# Interface edits in a minibinder designed against a pyrophosphokinase

The target is 2-amino-4-hydroxy-6-hydroxymethyldihydropteridine pyrophosphokinase from Bacteroidota.

Target sequence: MLFRTVYIGVGSNLGERKAILEEGIALLERELVEIKSIKSLTESPIYETQAWGMPEGTPAFLNLVVAIETDLELEDLLKILLEVEKECGRKRSETEGYSDRTLDLDILLDGDTTLKTSDLEIPHPRLSERRFVLQPLADLDSGMVIPGSGMSVGEALEVCPKEPEVRLF

Starting minibinder sequence: NEDEERYRELFRRALAFLRDFARRLLDDEEFIAFVIEYYANIFDELLRRLIREGITDERFIDLEIDYILRRAQDRVEDQHRRNQ

Predicted structure:
């Protein structure tokens, strides 16, 4: 398969959230470098999303998007993402004393690919409705067209709900 | 422009340091070439960002270079451990 850019959503809402995101990205980079299946990795800024209407004291989510240039098939990439999530969750559980998943990795976009299997849907099904995904994605490529929508990322960002609020972390 | 040339020189020096570091720990020239090319692409993306956003803060730039170099050294050390 030829190298192309795949966009991956990265999120965390538990524990040392920024450190968890950084560790997850480092593990993903390590795995892809080891098998020589990566030409670049670019990180968006990190954004914080306040949960409107949630109980007081509920931790805000941190989110970013990474663009990776890879030649992996999506199924193989998904397997690596699941292993990274598992590794980060297991490490946090062993050292921090909680058992919740603390890192989410989601394949958002792969060029003009549309795909729906039992394990994967591309473009991510609520991408256009999620400001916390669209904002960091726009930082990386605002002019990119979201398959099946007829809108660019920038256009989707303009019309998507303004709540919950998304702030640069 | 003067800032662009300065940044290119900083990145070239960082990549030269990485190459020397990798050759001290590894014998695998194919892997070394891969890692150097990969992190050269990472520095190219940083350069594009610095120019696009007009960033000239030297402390910020030094911290970004240090971050990238630490990632790169980790990848070299990962490979070294696998060879043990």
């Amino acid at each position: 398969m030829l190298f192309r850019t795949v966009y991956i959503g990265v999120g965390s809402n538990l524990g040392e959230r920024k450190a968890i995101l950084e560790e997850g990205i480092a593990l993903l980079e390590r795995e892809l470098v080891e098998i020589k299946s990566i030409k670049s990795l670019t990180e968006s800024p990190i954004y914080e999303t306040q949960a409107w209407g949630m109980p007081e004291g509920t931790p805000a989510f941190l989110n970013l998007v990474v663009a990776i240039e890879t030649d992996l098939e999506l199924e193989d990439l998904l397997k690596i993402l699941l292993e990274v999530e598992k590794e980060c969750g297991r490490k946090r559980s062993e050292t921090e004393g909680y058992s919740d998943r603390t890192l989410d990795l989601d394949i958002l976009l792969d060029g003009d690919t549309t795909l729906k299997t039992s394990d994967l849907e591309i473009p991510h099904p609520r991408l256009s409705e999620r400001r916390f995904v669209l904002q960091p994605l726009a930082d990386l490529d605002s002019g990119m067209v979201i398959p099946g929508s007829g809108m660019s990322v920038g256009e989707a960002l303009e019309v998507c709900p303004k709540e919950p609020e998304v702030r640069l972390f | 422009n003067e800032d662009e040339e300065r940044y290119r020189e900083l990145f070239r020096r960082a990549l030269a340091f990485l190459r020397d570091f990798a050759r001290r720990l590894l014998d695998d020239e194919e892997f070394i070439a891969f890692v150097i090319e990969y992190y050269a692409n990472i520095f190219d993306e940083l350069l594009r960002r610095l120019i696009r956003e007009g960033i000239t803060d030297e402390r910020f730039i030094d911290l970004e270079i240090d971050y990238i170099l630490r990632r790169a050294q980790d990848r070299v050390e990962d490979q070294h451990r696998r060879n043990q």

Every structure and effect described here comes from computational prediction, not from measurement.

## 1. Tyr39Lys

Tyr39, on helix 2 of the binder, rests against target Glu29 and hydrogen-bonds to it. Replacing it with lysine is predicted to destabilize the complex severely, so the starting design remains the baseline. The candidate cannot be placed reliably on the target. Lysine looks like a natural partner for glutamate, but a charge on a flexible chain apparently cannot stand in for the aromatic ring.

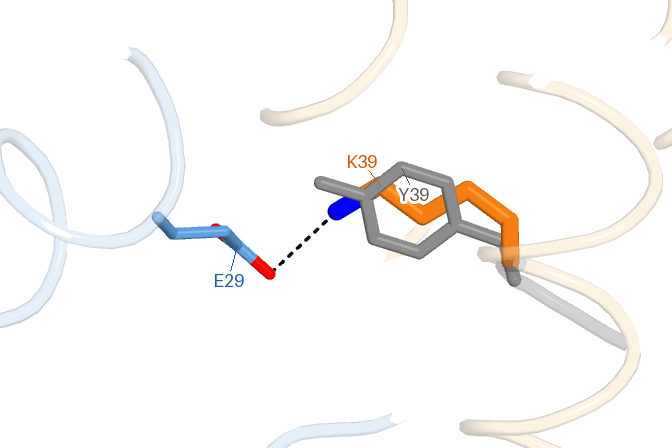
Tyr39Lys beside target Glu29, with the old side chain in gray, the new one in orange and the target residue in blue. These views use one predicted model apiece and draw its polar contacts as dashes; only those that persist from model to model count as bonds in the text.

## 2. Tyr39Arg

Arginine now replaces the same tyrosine, offering target Glu29 a flat guanidinium group. This candidate ranks far worse than the baseline, and its binding mode is uncertain. With both cations faring badly, a neighboring acid seems a poor guide to what this position needs.

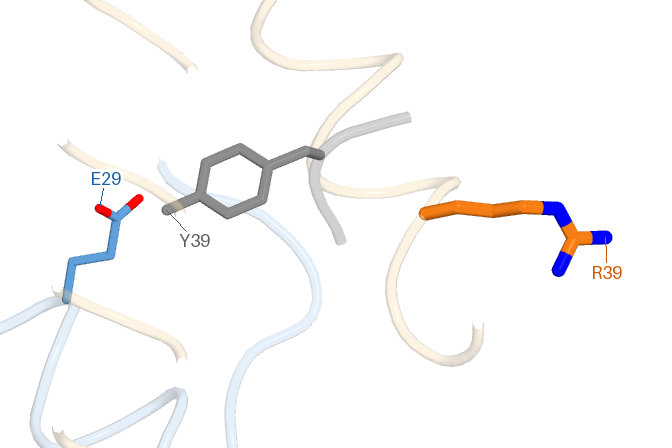
Tyr39Arg laid onto the baseline's pose, with target Glu29.

## 3. Arg75Ile

On binder helix 3, Arg75 forms a salt bridge with target Glu29 and lies against Glu29, Arg30 and Val33. With isoleucine in its place, the candidate scores far above the starting design and becomes the baseline.

Ile75 gives up Glu29 but keeps the packing against target Arg30 and Val33. Elsewhere, binder Arg71 gains a salt bridge to target Glu43, and binder Arg82 stops packing against target Glu34. A compact hydrophobe probably suits the surface made by Val33 and the aliphatic stem of Arg30, and it removes a positive charge from beside that arginine. The lost salt bridge may be cheap because binder Arg71 already pairs with target Glu29.

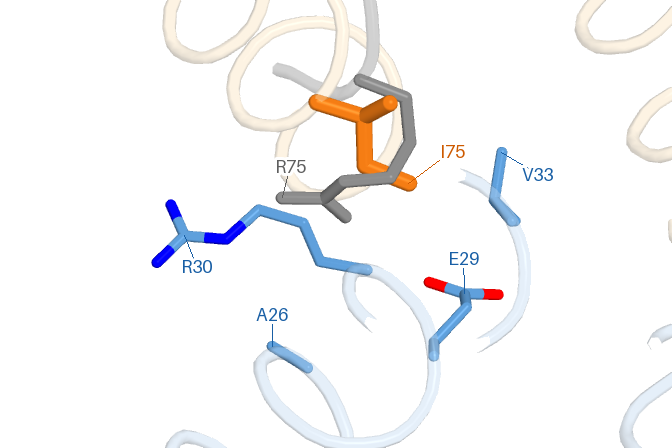
Arg75Ile among target Ala26, Glu29, Arg30 and Val33.

## 4. Ile75Glu

The newly installed Ile75, in contact with target Arg30 and Val33, is changed to glutamate. The result is expected to be a much weaker binder, and isoleucine stays. No dependable arrangement of the complex emerges. Glutamate could in principle pair with target Arg30, but it would also put a carboxylate against Val33 and near Glu29, which likely costs more than the pairing returns.

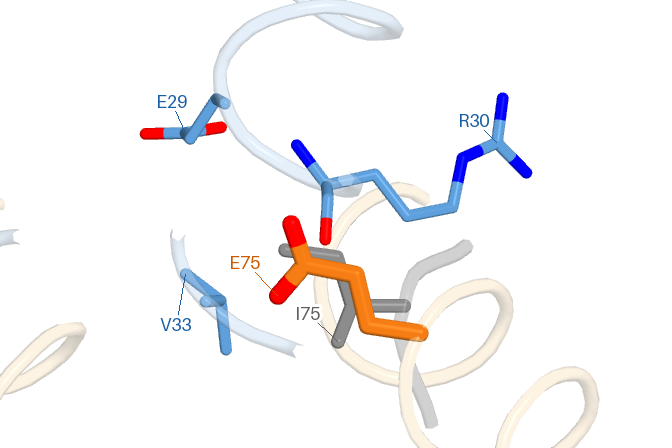
Ile75Glu with target Glu29, Arg30 and Val33.

## 5. Tyr38Arg

Binder Tyr38 hydrogen-bonds to target Glu29 and nestles among target Glu29, Val33, Ile38, Lys39 and Ser40. Exchanging it for arginine is predicted to be strongly deleterious. The new contacts are too uncertain to read. The tyrosine spans a partly nonpolar patch running from a target helix to a strand, and a flexible, charged side chain presumably fills that space poorly.

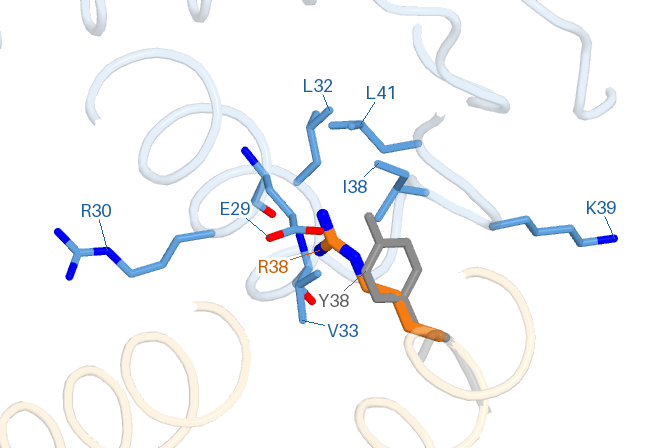
Tyr38Arg superimposed on the baseline's pose, with target Glu29, Arg30, Leu32, Val33, Ile38, Lys39 and Leu41.

## 6. Tyr38His and Tyr67Arg

Two binder tyrosines change together. Tyr38, in the patch between target Glu29 and Ser40, becomes histidine, while Tyr67 on helix 3, which touches and hydrogen-bonds to target Glu43, becomes arginine. The pair scores far below the baseline and has no well-defined position on the target. Histidine is smaller and more polar than tyrosine and may cover the patch badly, but either edit, or both, could be responsible.

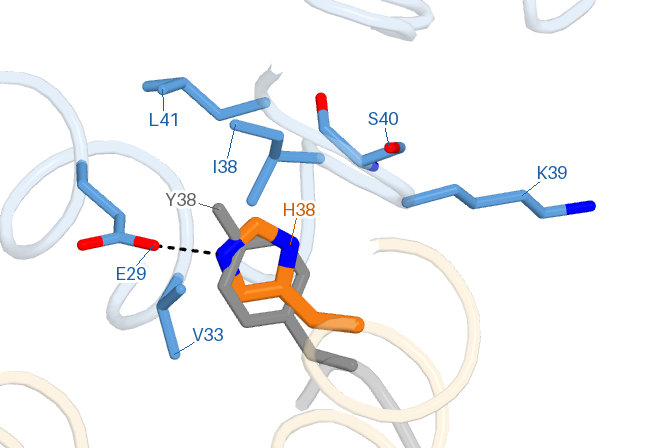
The Tyr38His edit with target Glu29, Val33, Ile38, Lys39, Ser40 and Leu41.

## 7. Tyr38Gln

Here Tyr38 alone, with its broad packing and its hydrogen bond to target Glu29, gives way to glutamine. A large destabilization of the complex is predicted, and the baseline is kept. The modelled geometry is unreliable, but since glutamine can also donate a hydrogen bond, the likelier deficit is the nonpolar bulk of the ring.

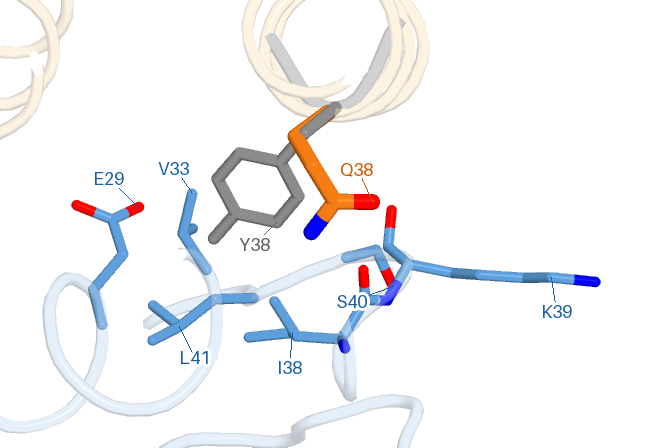
Tyr38Gln overlaid on the baseline's pose, with target Glu29, Val33, Ile38, Lys39, Ser40 and Leu41.

## 8. Asp78His

Asp78 on binder helix 3 leans on target Arg30 and forms a salt bridge with it, while also sitting close to the like charge of target Glu34. The histidine candidate ranks better and becomes the baseline, carrying both Arg75Ile and Asp78His.

His78 still lies against target Arg30 and now hydrogen-bonds to Glu34. Between target residues of opposite charge, aspartate is attracted by one and repelled by the other. A largely neutral imidazole can get along with both, which plausibly outweighs the lost salt bridge.

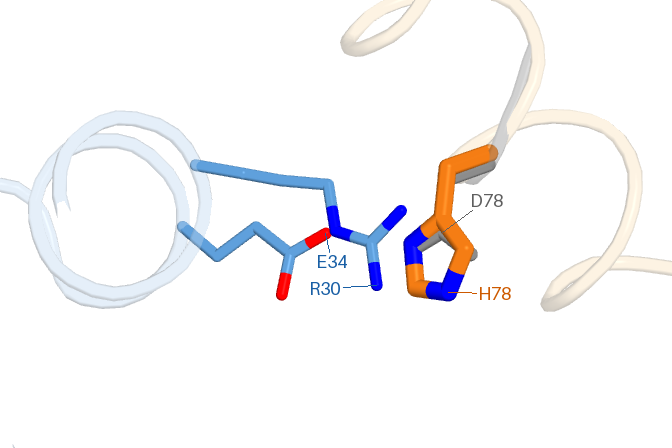
Asp78His with target Arg30 and Glu34.

## 9. Phe34Gln

Phe34, on binder helix 2, covers target Val33 and Lys36. Glutamine at this position is predicted to be highly deleterious and is not kept. Gln34 still reaches target Lys36 and hydrogen-bonds to the backbone of Val33, but the binder shifts and its Phe31 loses contact with Val33. One new hydrogen bond appears to be poor compensation for the hydrophobic cover over that valine.

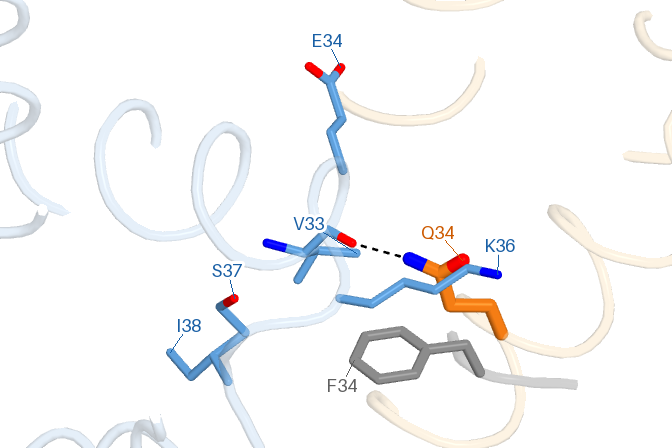
Phe34Gln with target Val33, Glu34, Lys36, Ser37 and Ile38.

## 10. Phe31Leu and Phe34Ile

Binder Phe31 and Phe34 both contact target Val33, and Phe34 also meets target Lys36. They become leucine and isoleucine, respectively, and the candidate ranks far below the baseline. It finds no convincing placement on the target. Both replacements are hydrophobic, so the size or flat shape of at least one ring probably matters, although the two effects cannot be separated.

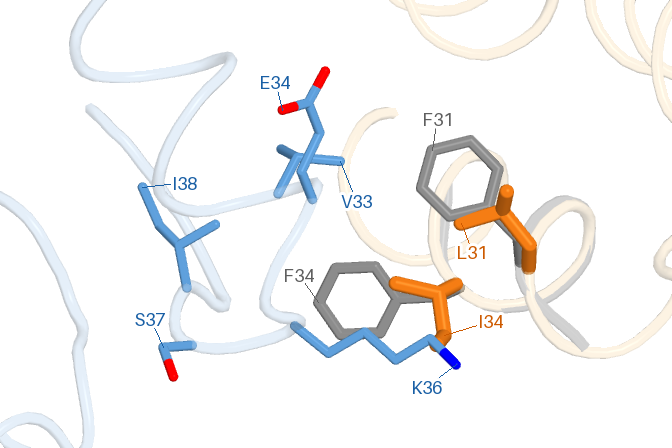
Phe31Leu and Phe34Ile laid onto the baseline's pose, with target Val33, Glu34, Lys36, Ser37 and Ile38.

## 11. Tyr38Leu and Tyr39Ala

The adjacent binder tyrosines, which both touch and hydrogen-bond to target Glu29, become leucine and alanine. This combination is expected to bind much more weakly than the baseline. Its contacts cannot be assigned with confidence. Both hydroxyls and both rings disappear at once, which may strip too much from helix 2, but this candidate alone does not apportion the loss.

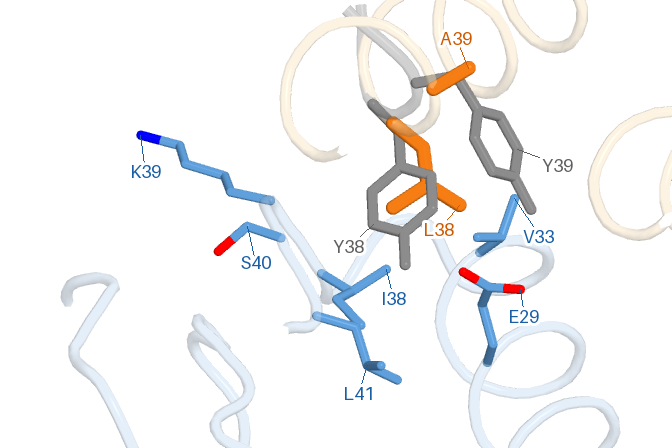
Tyr38Leu and Tyr39Ala superimposed on the baseline's pose, with target Glu29, Val33, Ile38, Lys39, Ser40 and Leu41.

## 12. Glu45Tyr

Glu45, further along binder helix 2, only grazes target Thr42. Tyrosine here is predicted to be neutral, and the baseline keeps its glutamate. The new ring does settle against Thr42, and binder Arg71 picks up a contact with target Ala26. This extra packing may be too peripheral to count for much.

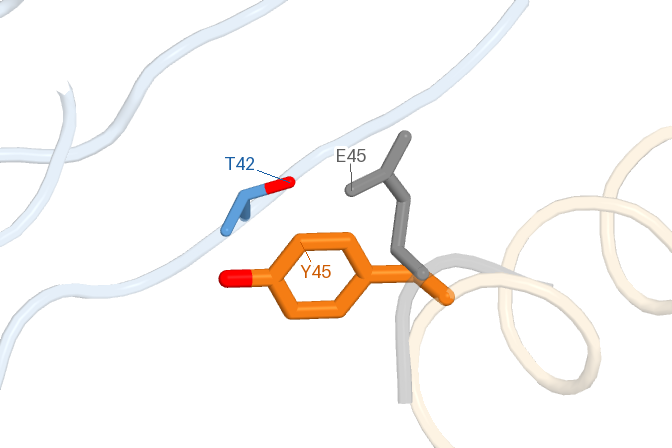
Glu45Tyr beside target Thr42.

## 13. Ala22Val

Ala22 lies on binder helix 1 and makes no consistent contact with the target. The valine candidate scores about level with the baseline and is not carried forward. Val22 likewise stays clear of the target. Binder Phe34 gains packing against target Ile38 and binder Glu30 loses its salt bridge to target Lys36, with no evident net effect.

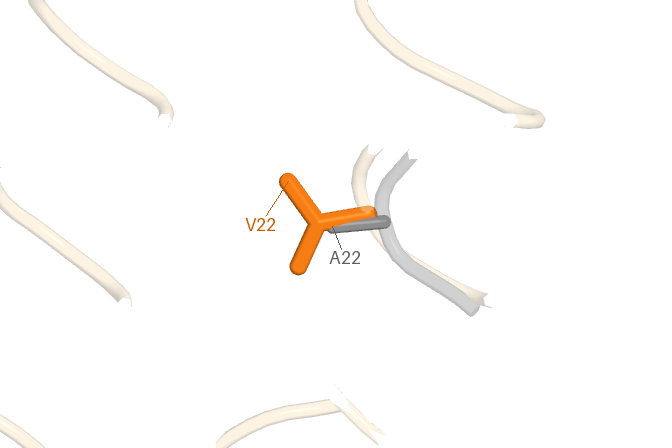
Ala22Val, with no target residue close enough to be drawn.

## 14. Ile42Gln and Glu45Asn

On binder helix 2, Ile42 sits against the target strand at Ser40 and Leu41, and Glu45 brushes target Thr42. Changing them to glutamine and asparagine is predicted to stabilize the complex, and both edits join the baseline.

Gln42 keeps the contact with target Ser40 and adds a hydrogen bond to the backbone of Leu41, while Asn45 only skims Ser40. Binder Phe34 and Arg71 gain packing against target Ile38 and Ala26, respectively, and the salt bridge from binder Glu30 to target Lys36 is lost. An amide satisfying exposed strand backbone is an attractive explanation, but removing the charge at binder position 45 could also contribute, and neither edit is tested alone.

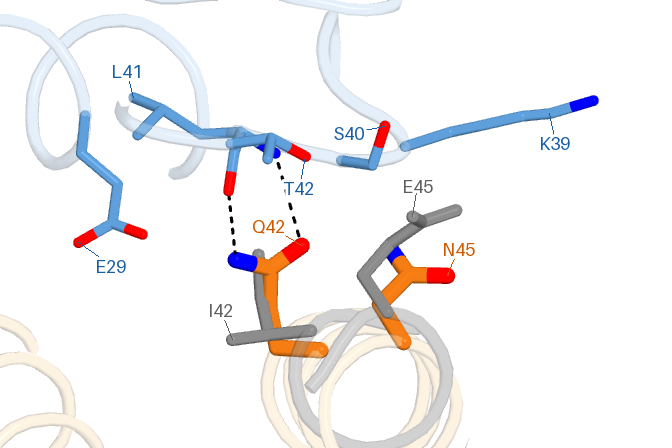
Ile42Gln and Glu45Asn with target Glu29, Lys39, Ser40, Leu41 and Thr42.

## 15. Tyr38Gly

Glycine removes the whole Tyr38 side chain from its seat among target Glu29, Val33, Ile38, Lys39 and Ser40. The candidate scores far below the new baseline.

Gly38 makes only glancing contact with target Lys39 and Ser40, and binder Phe34, Tyr39 and Arg71 each lose some packing. Polar contacts appear instead: binder Glu30 with target Lys36, binder Gln42 with target Glu29, and binder Arg71 with the backbone of target Leu41. They apparently cannot make up for the vacated space, and glycine may also loosen the helix.

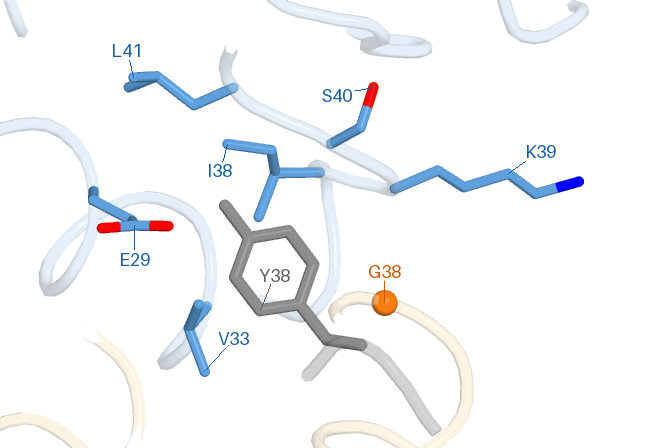
Tyr38Gly with target Glu29, Val33, Ile38, Lys39, Ser40 and Leu41.

## 16. Tyr39Phe

Phenylalanine keeps the ring of binder Tyr39 but lacks the hydroxyl that bonds to target Glu29. The ranking hardly moves, and tyrosine stays in the baseline.

Phe39 has little contact with Glu29. Binder Gln42 gains a hydrogen bond to the backbone of target Lys39, while binder Arg71 loses its contacts with target Ala26 and Glu43. Set beside the lysine and arginine candidates, this suggests that the hydroxyl is dispensable and that an uncharged ring is what counts, perhaps because it supports the neighboring side chains.

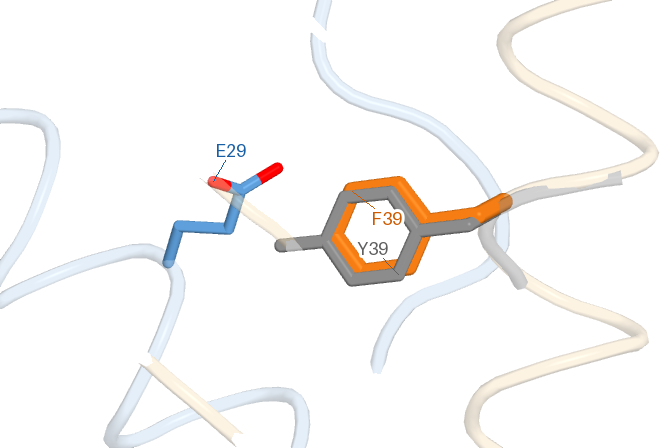
Tyr39Phe beside target Glu29.

## 17. Asp74Glu

Asp74 on binder helix 3 has no lasting partner on the target, and glutamate lengthens it by one methylene. The edit is predicted to be neutral and is not retained. Glu74 finds no steady partner either, so little change is reasonable. Binder Tyr39 stops packing against target Glu29, at no apparent cost.

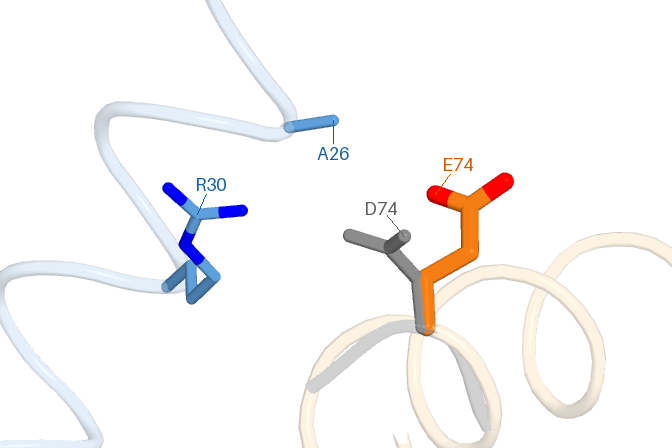
Asp74Glu with target Ala26 and Arg30.

## 18. Tyr38Leu

Leucine replaces binder Tyr38, which reaches from target Glu29 and Val33 across to Ser40, this time with Tyr39 intact. The candidate is expected to be a weaker binder, though the drop is less severe than for the other edits at this position, and the baseline stands.

Leu38 holds on to target Ile38, Lys39 and Ser40 but no longer reaches Glu29 or Val33. Binder Gln42 switches its hydrogen bond from the target's Leu41 backbone to Glu29, binder Asn45 bonds to target Thr42, binder Ile75 meets target Glu29, and binder Arg71 leaves target Ala26. A medium-sized hydrophobe seems to do part of the tyrosine's job, without its reach or its hydroxyl.

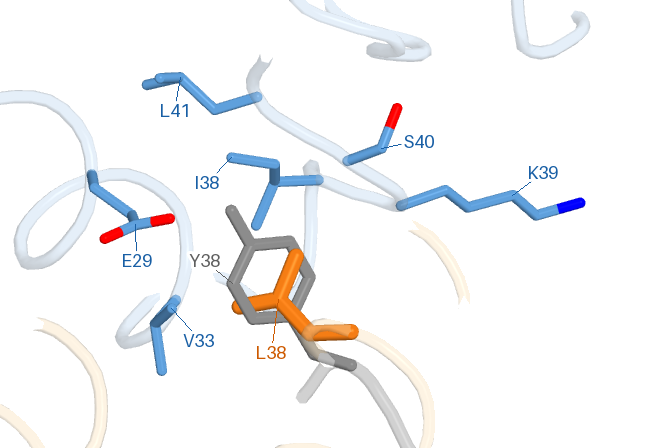
Tyr38Leu with target Glu29, Val33, Ile38, Lys39, Ser40 and Leu41.

## The best design

Candidate 14 is the best overall, carrying Ile42Gln, Glu45Asn, Arg75Ile and Asp78His. It ranks far better than the starting design, and its interface is predicted with confidence.

Final sequence: NEDEERYRELFRRALAFLRDFARRLLDDEEFIAFVIEYYANQFDNLLRRLIREGITDERFIDLEIDYILRRAQDIVEHQHRRNQ

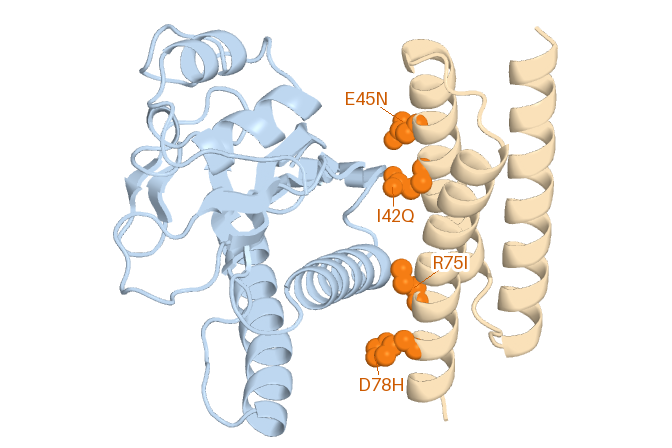
The whole final complex, with the target in pale blue, the binder in pale orange and the side chains that differ from the start as orange spheres.

## What this target wants from a binder

The predictions favor an aromatic core on binder helix 2. Tyr38 spans the target surface from Glu29 and Val33 to Ser40 and outranks every replacement tried. Binder Phe31 and Phe34 cover target Val33, although Phe31 is never edited alone. Binder position 39 accepts either tyrosine or phenylalanine.

On helix 3, they favor a hydrophobe such as isoleucine at position 75, against target Arg30 and Val33, and histidine over aspartate at position 78, between target Arg30 and Glu34. Polar contacts surround this core: binder Asn41 and Gln42 bond to the target's strand backbone, Tyr67 to target Glu43, Arg71 to target Glu29 and Glu43, and Arg82 to target Glu34. The support for Gln42 comes only in combination with Asn45.

The edits to avoid are those that shrink the aromatic core or swap its rings for polar chains, place a cation at binder position 38 or 39 merely because target Glu29 is near, or put either charge at position 75. Single edits at the rim or off the interface, at binder positions 22, 45 and 74, make little predicted difference.